# Reading an antibody interface with an IRF domain

The starting design is an antibody Fv that sits across loops and short strands of its target, an IRF tryptophan pentad repeat domain-containing protein from Euteleostomi. Every structure and binding effect here is computed, and none is measured.

Target: MSGSSGNGKLRQWLIEQVDTGKYPGLVWEDRERTVFHIPWKHAGKQDYNRDEDAALFKAWALFKGKYREGIDKPDPPTWKTRLRCALNKSSDFEELVGRSQLDVSEPFKVYRVIPDGTKREICIYIYIYIYIYIYIYKLR

Starting design: VH: QVQLVQSGAEVKKPGASVKVSCKASGYTFTRSAIHWVRQAPGQGLEWMGRISPYSGNAKYAPRLQDRVTMTRDTSTSTVYMELSSLRSEDTAVYYCARFWTPKDLYWGQGTTVTVSS VL: DVVMTQSPLSLPVTLGQPASISCKSSQSLQSSAGYSSLNWFQQRPGQSPRRLIYEASKLDSGVPDRFSGSGSGTDFTLKISRVEAEDVGVYYCMQYDDRLYTFGQGTRLEIK

Co-folded model of the target and the binder:
């Protein structure tokens, strides 16, 4: 099945995780819940704690059925890569690169939640406009 | 409470160098990049660059890249900005700052550097 | 190198009246999703700068709601709905696209 904009469940699932406050450093920046911080510690850091720092990635793997507790071998690097790829492919989240701080002792990325439907509406208008323009041009 | 305390005013001659310090307290020094911004008299703000206190890596504004060096000392929670080959147009107040926090931005008190013959 | 151009550079305003400051960037600051990497700062006389607005339109914590930001792409506006005496100072826009930062030249707001 071809991938959607990162997959059909990431938007709802990730927003829910930020809302719960369950994961240290996974927090909303604004009251309107449009921008959040997501911890992004490298597994090679000396103060890396697998139970804490991979917890969100594990939860995503569990949710997607890609990891079965007590059956599959734990693989935190794969869990992190899966979420990274899902975020990179998502049309629902955009990294604010100028605000992410990856070269610090507690690294984090900053993401904006794209309003549901806004990007689709813009794309639809642009697509329709281009189609109409091409059609009119051909008629001369 | 977060504080960024800078070294005192400097008077320099053209062609010299200046090294301004910024001591951080009230938070974990390595958790956030420190930026340097300067402001010439009667003029606007100019971003000079940033340094990671964690790694020591710095990124500089292209216009200043060949004259500015930023360093840090984790044992004293201090960052340094050194500007070489000083010119009269380098006369300014130099600020260190943390731009991106979940709360208010924090600025040092500023360090006046005067370059005159 | 992204150049930020503000207008006006000097803005005398009557107390209680609105104020509007324009900022233009030499290249688009707009992400594919339509948000823009733009801050507005206020610097009161004798003080360090303070952030008012981030992401072109988001009000920073503790900033009065008479301040607002708008715009996208290359054209941005800071508005003060009713200028108060404490609003005297210089206002700067700043871009932070691609992790390099540049400021506008500043707009000096004064009470007539």
């Amino acid at each position: 099945m071809s991938g959607s904009s990162g997959n059909g469940k990431l938007r709802q699932w990730l927003i829910e995780q930020v809302d719960t406050g369950k994961y240290p450093g996974l927090v909303w920046e604004d009251r309107e819940r449009t921008v959040f911080h997501i911890p992004w510690k490298h597994a090679g850091k000396q103060d890396y704690n697998r139970d804490e720092d991979a917890a969100l990635f594990k939860a995503w793997a569990l949710f997607k059925g890609k990891y079965r507790e007590g059956i599959d071998k734990p693989d935190p690097p794969t869990w992190k890569t899966r979420l990274r790829c899902a975020l990179n492919k998502s049309s629902d989240f955009e990294e604010l690169v100028g605000r992410s701080q990856l070269d610090v002792s507690e690294p984090f990325k900053v993401y904006r939640v794209i309003p549901d439907g806004t990007k689709r509406e813009i794309c639809i208008y642009i697509y329709i406009y281009i189609y109409i323009y091409i059609y009119i041009y051909k008629l001369r | 409470q977060v504080q960024l305390v800078q070294s005192g005013a400097e008077v320099k001659k053209p062609g010299a160098s200046v090294k301004v310090s910024c001591k951080a307290s009230g938070y974990t020094f390595t958790r956030s990049a420190i930026h340097w911004v300067r402001q010439a008299p009667g003029q606007g703000l100019e971003w000079m660059g940033r340094i990671s206190p964690y790694s020591g890596n710095a990124k500089y504004a292209p216009r200043l890249q060949d004259r500015v060096t930023m360093t840090r000392d984790t044992s004293t929670s201090t960052v340094y900005m050194e500007l070489s080959s000083l010119r009269s147009e380098d006369t300014a107040v130099y600020y260190c700052a943390r731009f991106w926090t979940p709360k208010d931005l924090y600025w040092g008190q500023g360090t006046t550097v005067t370059v005159s013959s | 190198d992204v150049v930020m151009t503000q207008s006006p550079l000097s803005l005398p305003v009557t107390l209680g009246q609105p104020a509007s400051i324009s900022c233009k960037s030499s290249q688009s600051l707009q992400s594919s999703a339509g948000y823009s990497s733009l801050n507005w700062f206020q610097q009161r006389p004798g003080q360090s700068p303070r952030r008012l607005i981030y992401e072109a339109s988001k009000l920073d914590s503790g900033v009065p709601d008479r301040f607002s930001g708008s715009g996208s792409g290359t054209d941005f506006t800071l508005k003060i709905s009713r200028v108060e005496a404490e609003d005297v100072g210089v206002y700067y826009c700043m871009q932070y696209d691609d992790r390099l930062y540049t400021f506008g030249q500043g707009t000096r707001l004064e009470i007539k």

Numbering runs sequentially along each chain. The VH loops hold the target's stretch from Arg99 to Glu106, while VL meets its Glu94, Leu96, Gly98 and Arg112 and reaches its acidic Glu29 and Asp30. Each trial is built on, and compared with, the best design so far.

## Trial 1: VH S52H

VH Ser52, in CDR-H2, rests against target Asp103 and hydrogen-bonds to its backbone. Can histidine take its place?

Result: Predicted affinity is far lower, and no reliable pose emerges. The ring probably needs more room than this close contact allows.

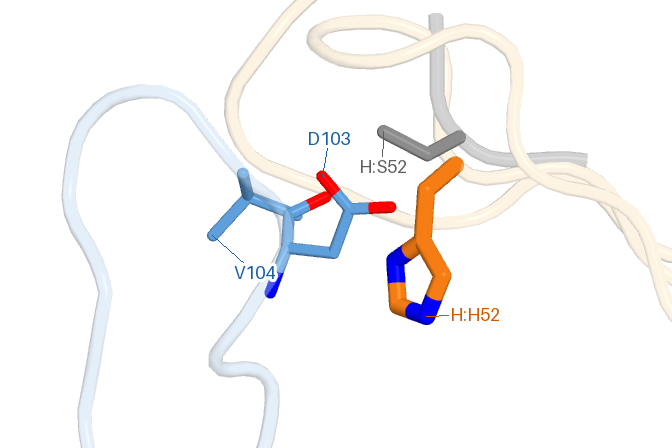
VH S52H overlaid on the earlier pose near target Asp103 and Val104, with the old side chain gray, the new one orange and target residues blue. Here and below, any dashes link polar atoms that lie close in one sampled model; the text follows the consensus of the predictions, so the two can differ.

## Trial 2: VL R99M

VL Arg99, in CDR-L3, lies against target Gly98. What happens with uncharged methionine?

Result: Predicted binding is about the same, and arginine stays. Methionine only grazes target Val97, while VL contacts with target Arg112 rearrange. The charge appears dispensable.

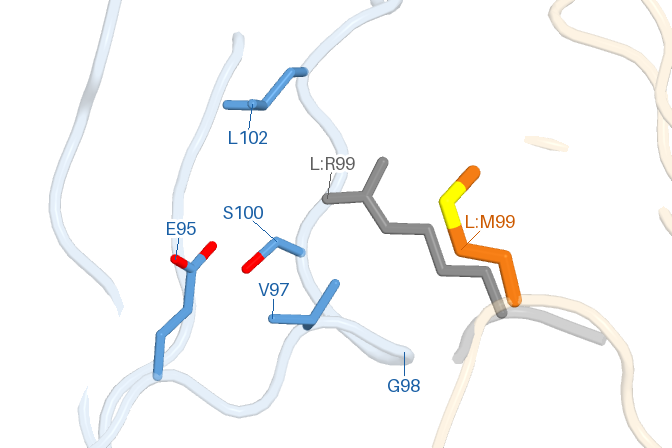
VL R99M with target Glu95, Val97 and Gly98.

## Trial 3: VH T28Y

VH Thr28, in CDR-H1, just brushes target Ser105. What does a larger tyrosine do here?

Result: The mutation is predicted to be harmless, with no gain, and is not kept. Tyrosine finds no lasting partner, suggesting that this position lies at the rim.

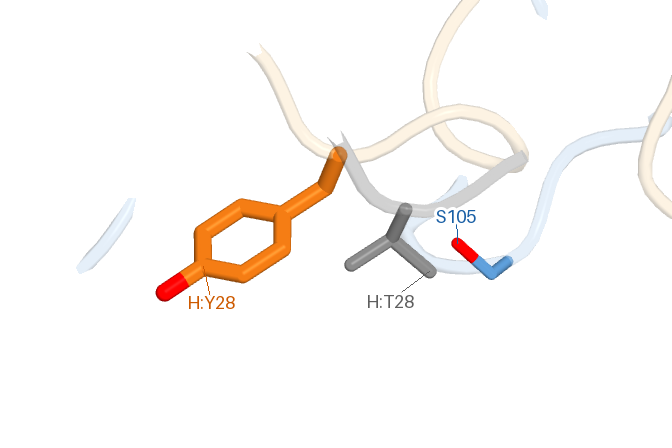
VH T28Y with target Ser105.

## Trial 4: VH Y54A

VH Tyr54, in CDR-H2, hydrogen-bonds to target Lys45 and covers target Asp103, Val104 and Ser105. How does alanine compare?

Result: The variant is predicted to bind far more weakly and cannot be placed with confidence. A methyl group likely replaces neither the ring's broad surface nor its hydrogen bond.

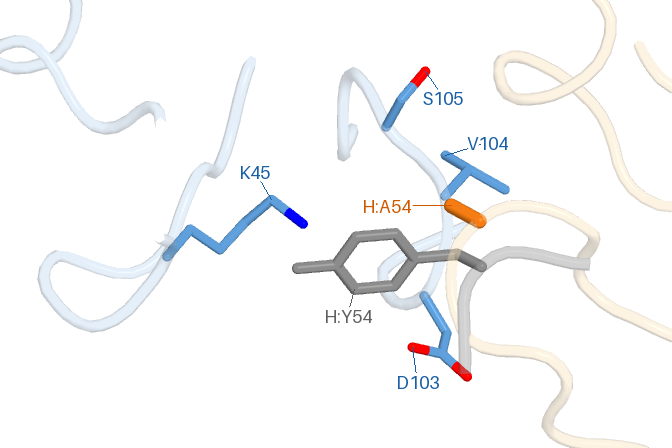
VH Y54A with target Lys45 and Asp103 to Ser105.

## Trial 5: VH S32I and VL E55M

VH Ser32, in CDR-H1, lightly touches target Gln101 and Val104, and VL Glu55, in CDR-L2, leans on target Leu96. What if both become hydrophobic?

Result: The pair scores far below the best design so far. With no dependable pose, contacts cannot explain the drop, and neither mutation can be singled out.

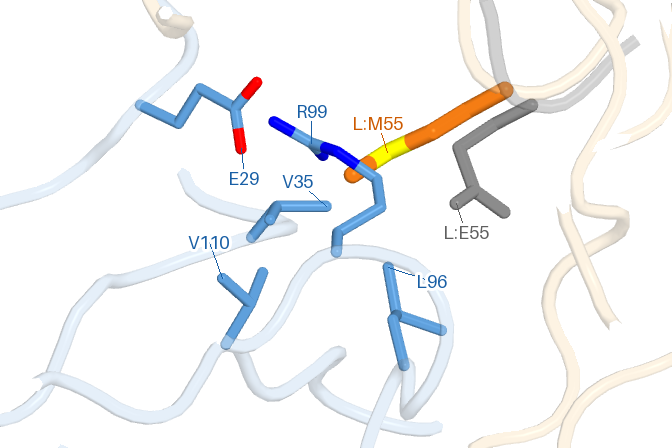
VL E55M overlaid on the earlier pose near target Glu29, Leu96 and Arg99.

## Trial 6: VH Y54F and VH N57Y

In CDR-H2, VH Tyr54 hydrogen-bonds to target Lys45, and VH Asn57 to target Asp103. What follows when the first loses its hydroxyl and the second becomes tyrosine?

Result: Together they are predicted to impair binding, and the pose is uncertain. Lost hydrogen bonds or added bulk could be responsible, but the two mutations cannot be separated.

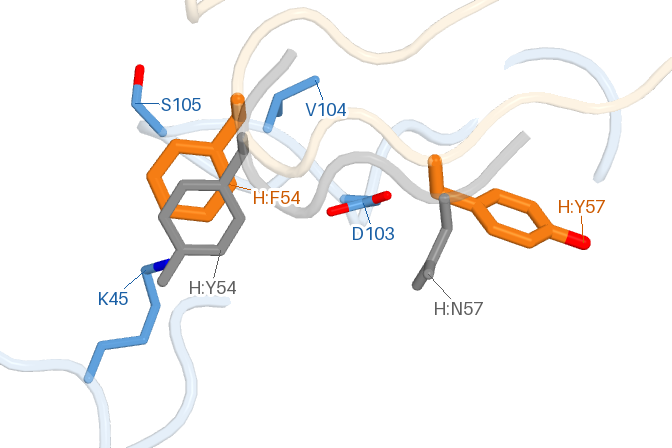
VH Y54F and N57Y with target Lys45 and Asp103 to Ser105.

## Trial 7: VH A33Y

VH Ala33, in CDR-H1, hydrogen-bonds through its backbone to target Gln101. Can tyrosine take its place?

Result: The variant is predicted to bind far more tightly and becomes the best design so far. Tyrosine keeps the backbone bond, lies against target Gln101, Asp103 and Val104, and hydrogen-bonds to the target backbone at Leu102 and Asp103. The ring probably fills space that alanine leaves empty, with the hydroxyl anchoring it to the loop.

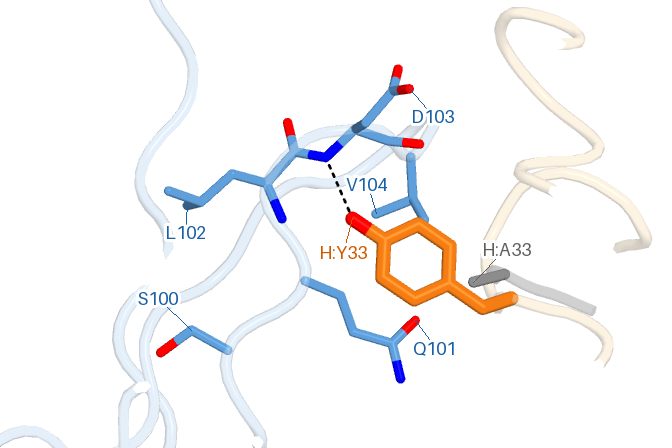
VH A33Y with target Ser100 to Val104.

## Trial 8: VH Y33R

VH Tyr33 now contacts the target from Gln101 to Val104, including acidic Asp103. How does positively charged arginine fare?

Result: It scores far below tyrosine. A salt bridge to target Asp103 forms, but both bonds to the target backbone disappear, as does the bond from VH Ser55 to that aspartate. Charge pairing apparently cannot make up for the lost fit.

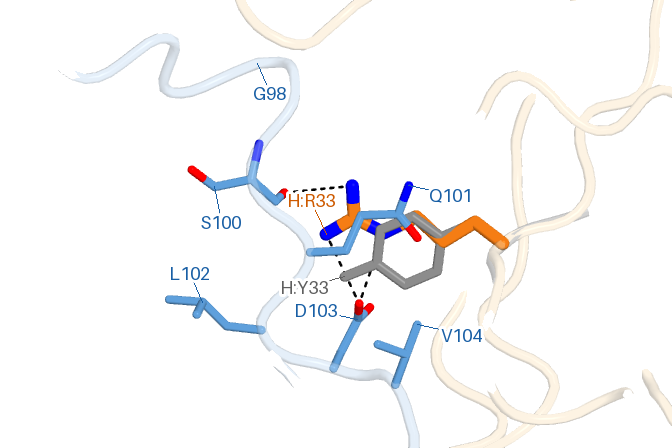
VH Y33R with target Gly98 and Ser100 to Val104.

## Trial 9: VL S32Q

VL Ser32, in CDR-L1, hydrogen-bonds to target Glu94. Does a longer polar side chain make a difference?

Result: Predicted affinity hardly moves, so serine stays. Glutamine bonds to target Glu94 through its own backbone, seemingly an even trade.

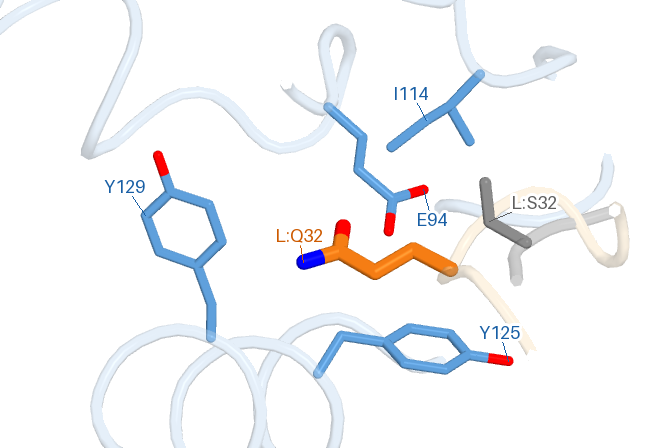
VL S32Q near target Glu94 and Ile114, with the earlier binder overlaid on the new pose.

## Trial 10: VL S32R

What if the same VL Ser32, bonded to target Glu94, becomes arginine?

Result: The variant scores level with the best design so far and is set aside. Arginine bonds to the target backbone at Ser90 and Phe93 and touches target Ile114, but forms no salt bridge. Meanwhile VH Trp100 and VL Glu55 lose interactions with target Arg99, which may cancel the gains.

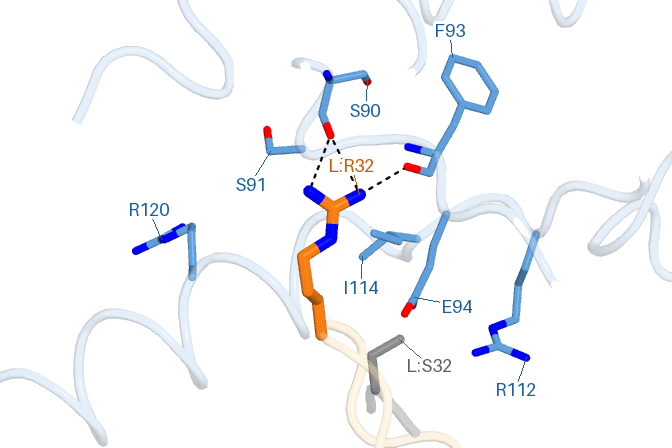
VL S32R with target Ser90, Phe93, Glu94 and Ile114.

## Trial 11: VH R31L

VH Arg31, in CDR-H1, lies against target Glu106. Can leucine fill that role?

Result: Predicted affinity is much lower, with no trustworthy pose. A positive, water-friendly side chain probably suits this acidic neighbor better than a hydrophobic one.

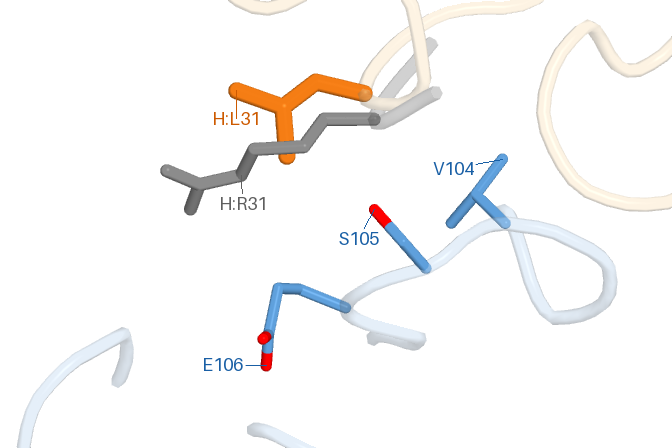
VH R31L overlaid on the earlier pose near target Val104 to Glu106.

## Trial 12: VH Y33L

VH Tyr33 both covers and hydrogen-bonds to the target loop around Asp103. How does nonpolar leucine compare?

Result: The variant is predicted to bind more weakly. Only contact with target Val104 remains at this position, suggesting that hydrophobic bulk alone is insufficient.

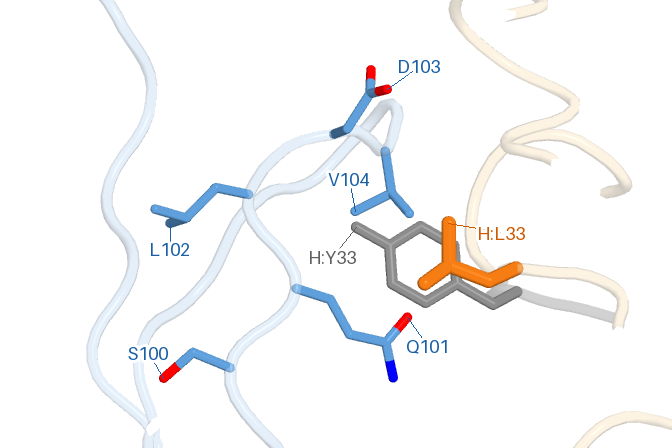
VH Y33L with target Ser100 to Val104.

## Trial 13: VH Y33D

The ring of VH Tyr33 rests on target Gln101, Asp103 and Val104. What does aspartate do there?

Result: It is predicted to be very harmful. Aspartate retains only the backbone bond to target Gln101, and VH Trp100 loses its contact with target Arg99. The side chain is likely too short, and may be repelled by target Asp103.

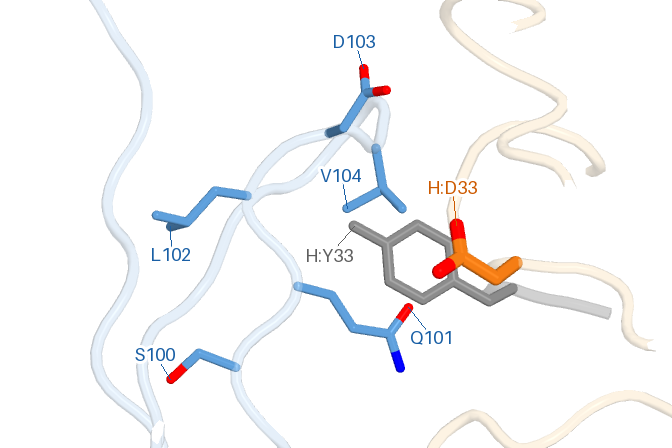
VH Y33D with target Ser100 to Val104.

## Trial 14: VH Y33N

VH Tyr33 bonds to the target backbone at Leu102 and Asp103. Can asparagine, also neutral and polar, stand in?

Result: The mutation is predicted to impair binding, so tyrosine stays. Asparagine merely skims target Gln101, Asp103 and Val104, probably lacking the necessary reach.

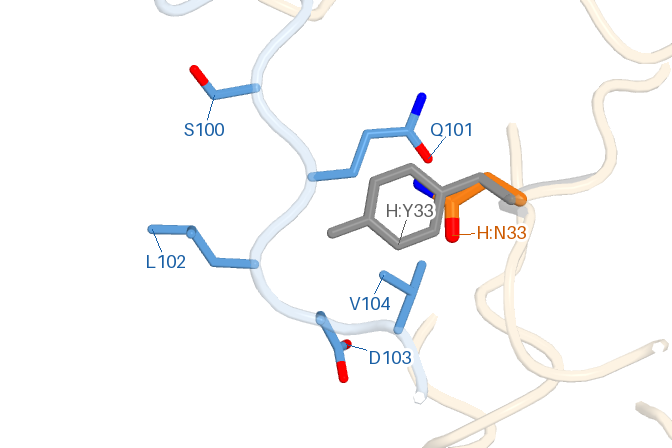
VH Y33N with target Ser100 to Val104.

## Trial 15: VL S31D

VL Ser31, in CDR-L1, now makes only glancing contact with target Glu94. What happens when it becomes aspartate?

Result: Predicted affinity is higher, and the mutation is carried forward. Aspartate forms a salt bridge with target Arg112 and nestles against target Leu96, while VL Ala33 also settles against that arginine. These gains seem to outweigh the like charge of nearby target Glu94.

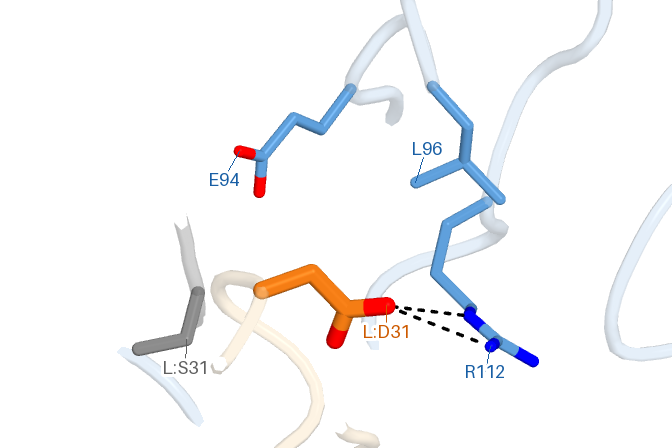
VL S31D with target Glu94, Leu96 and Arg112.

## Trial 16: VH N57S

In the best design so far, VH Asn57 of CDR-H2 only brushes target Asp103. Does shortening it to serine matter?

Result: Predicted binding is essentially unchanged, and asparagine stays. Serine makes the same faint contact, so either small polar residue seems acceptable.

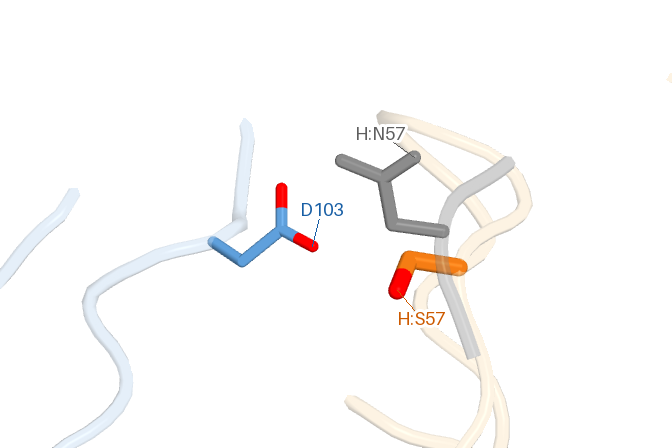
VH N57S with target Asp103.

## Trial 17: VL S32R and VL D97K

VL Ser32 hydrogen-bonds to target Glu94 and touches target Ile114, while VL Asp97, in CDR-L3, grazes target Val97 and Gly98. What if both become positively charged?

Result: The pair is predicted to improve binding, and both mutations are kept. Each new side chain forms a salt bridge with target Glu94, and VL Arg32 also bonds to the backbone of target Phe93. Better charge matching is the likely reason. VL S32R alone made no predicted difference, but that trial lacked VL Asp31, so neither mutation earns sole credit.

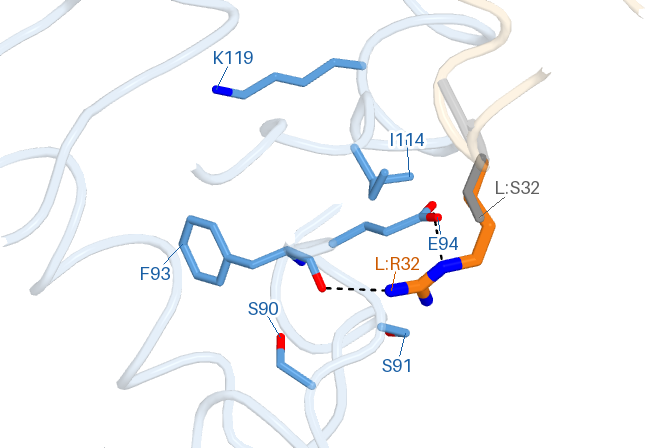
VL S32R with target Phe93, Glu94 and Ile114.

## The design with VH A33Y and VL S31D, S32R and D97K

The best design overall carries these four mutations. It has a confidently modelled interface and is predicted to bind far more tightly than the start.

Final design: VH: QVQLVQSGAEVKKPGASVKVSCKASGYTFTRSYIHWVRQAPGQGLEWMGRISPYSGNAKYAPRLQDRVTMTRDTSTSTVYMELSSLRSEDTAVYYCARFWTPKDLYWGQGTTVTVSS VL: DVVMTQSPLSLPVTLGQPASISCKSSQSLQDRAGYSSLNWFQQRPGQSPRRLIYEASKLDSGVPDRFSGSGSGTDFTLKISRVEAEDVGVYYCMQYKDRLYTFGQGTRLEIK

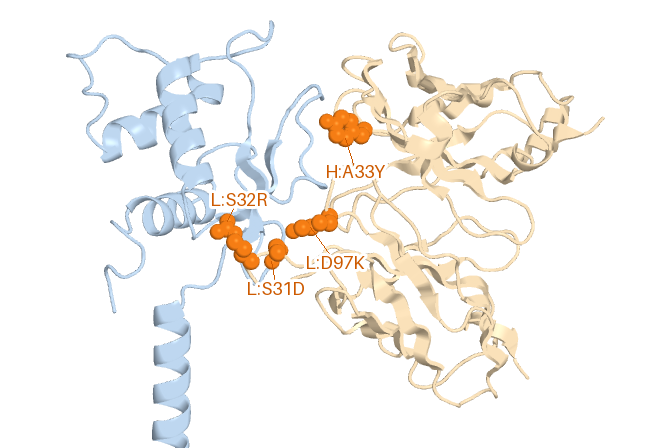
The final complex, with the target pale blue, the binder pale orange and side chains that differ from the start as orange spheres.

## What does this target want from a binder?

The predictions favor a close VH fit to the target loop from Gln101 to Glu106. At VH 33 they prefer tyrosine, whose ring covers the loop while its hydroxyl reaches the backbone. Around it, they favor a small serine at VH 52, tyrosine at VH 54 and arginine at VH 31.

On VL, they favor matched charges: aspartate at 31 facing target Arg112, with arginine at 32 and lysine at 97 together facing target Glu94. VH 28 and VL 99 tolerate the replacements tried, and VH 57 accepts serine.

They argue against adding bulk at VH 52, cutting VH 54 down to alanine or making VH 31 hydrophobic. At VH 33, every alternative tried scores below tyrosine, and either charge is predicted to be especially costly, even when it brings a salt bridge.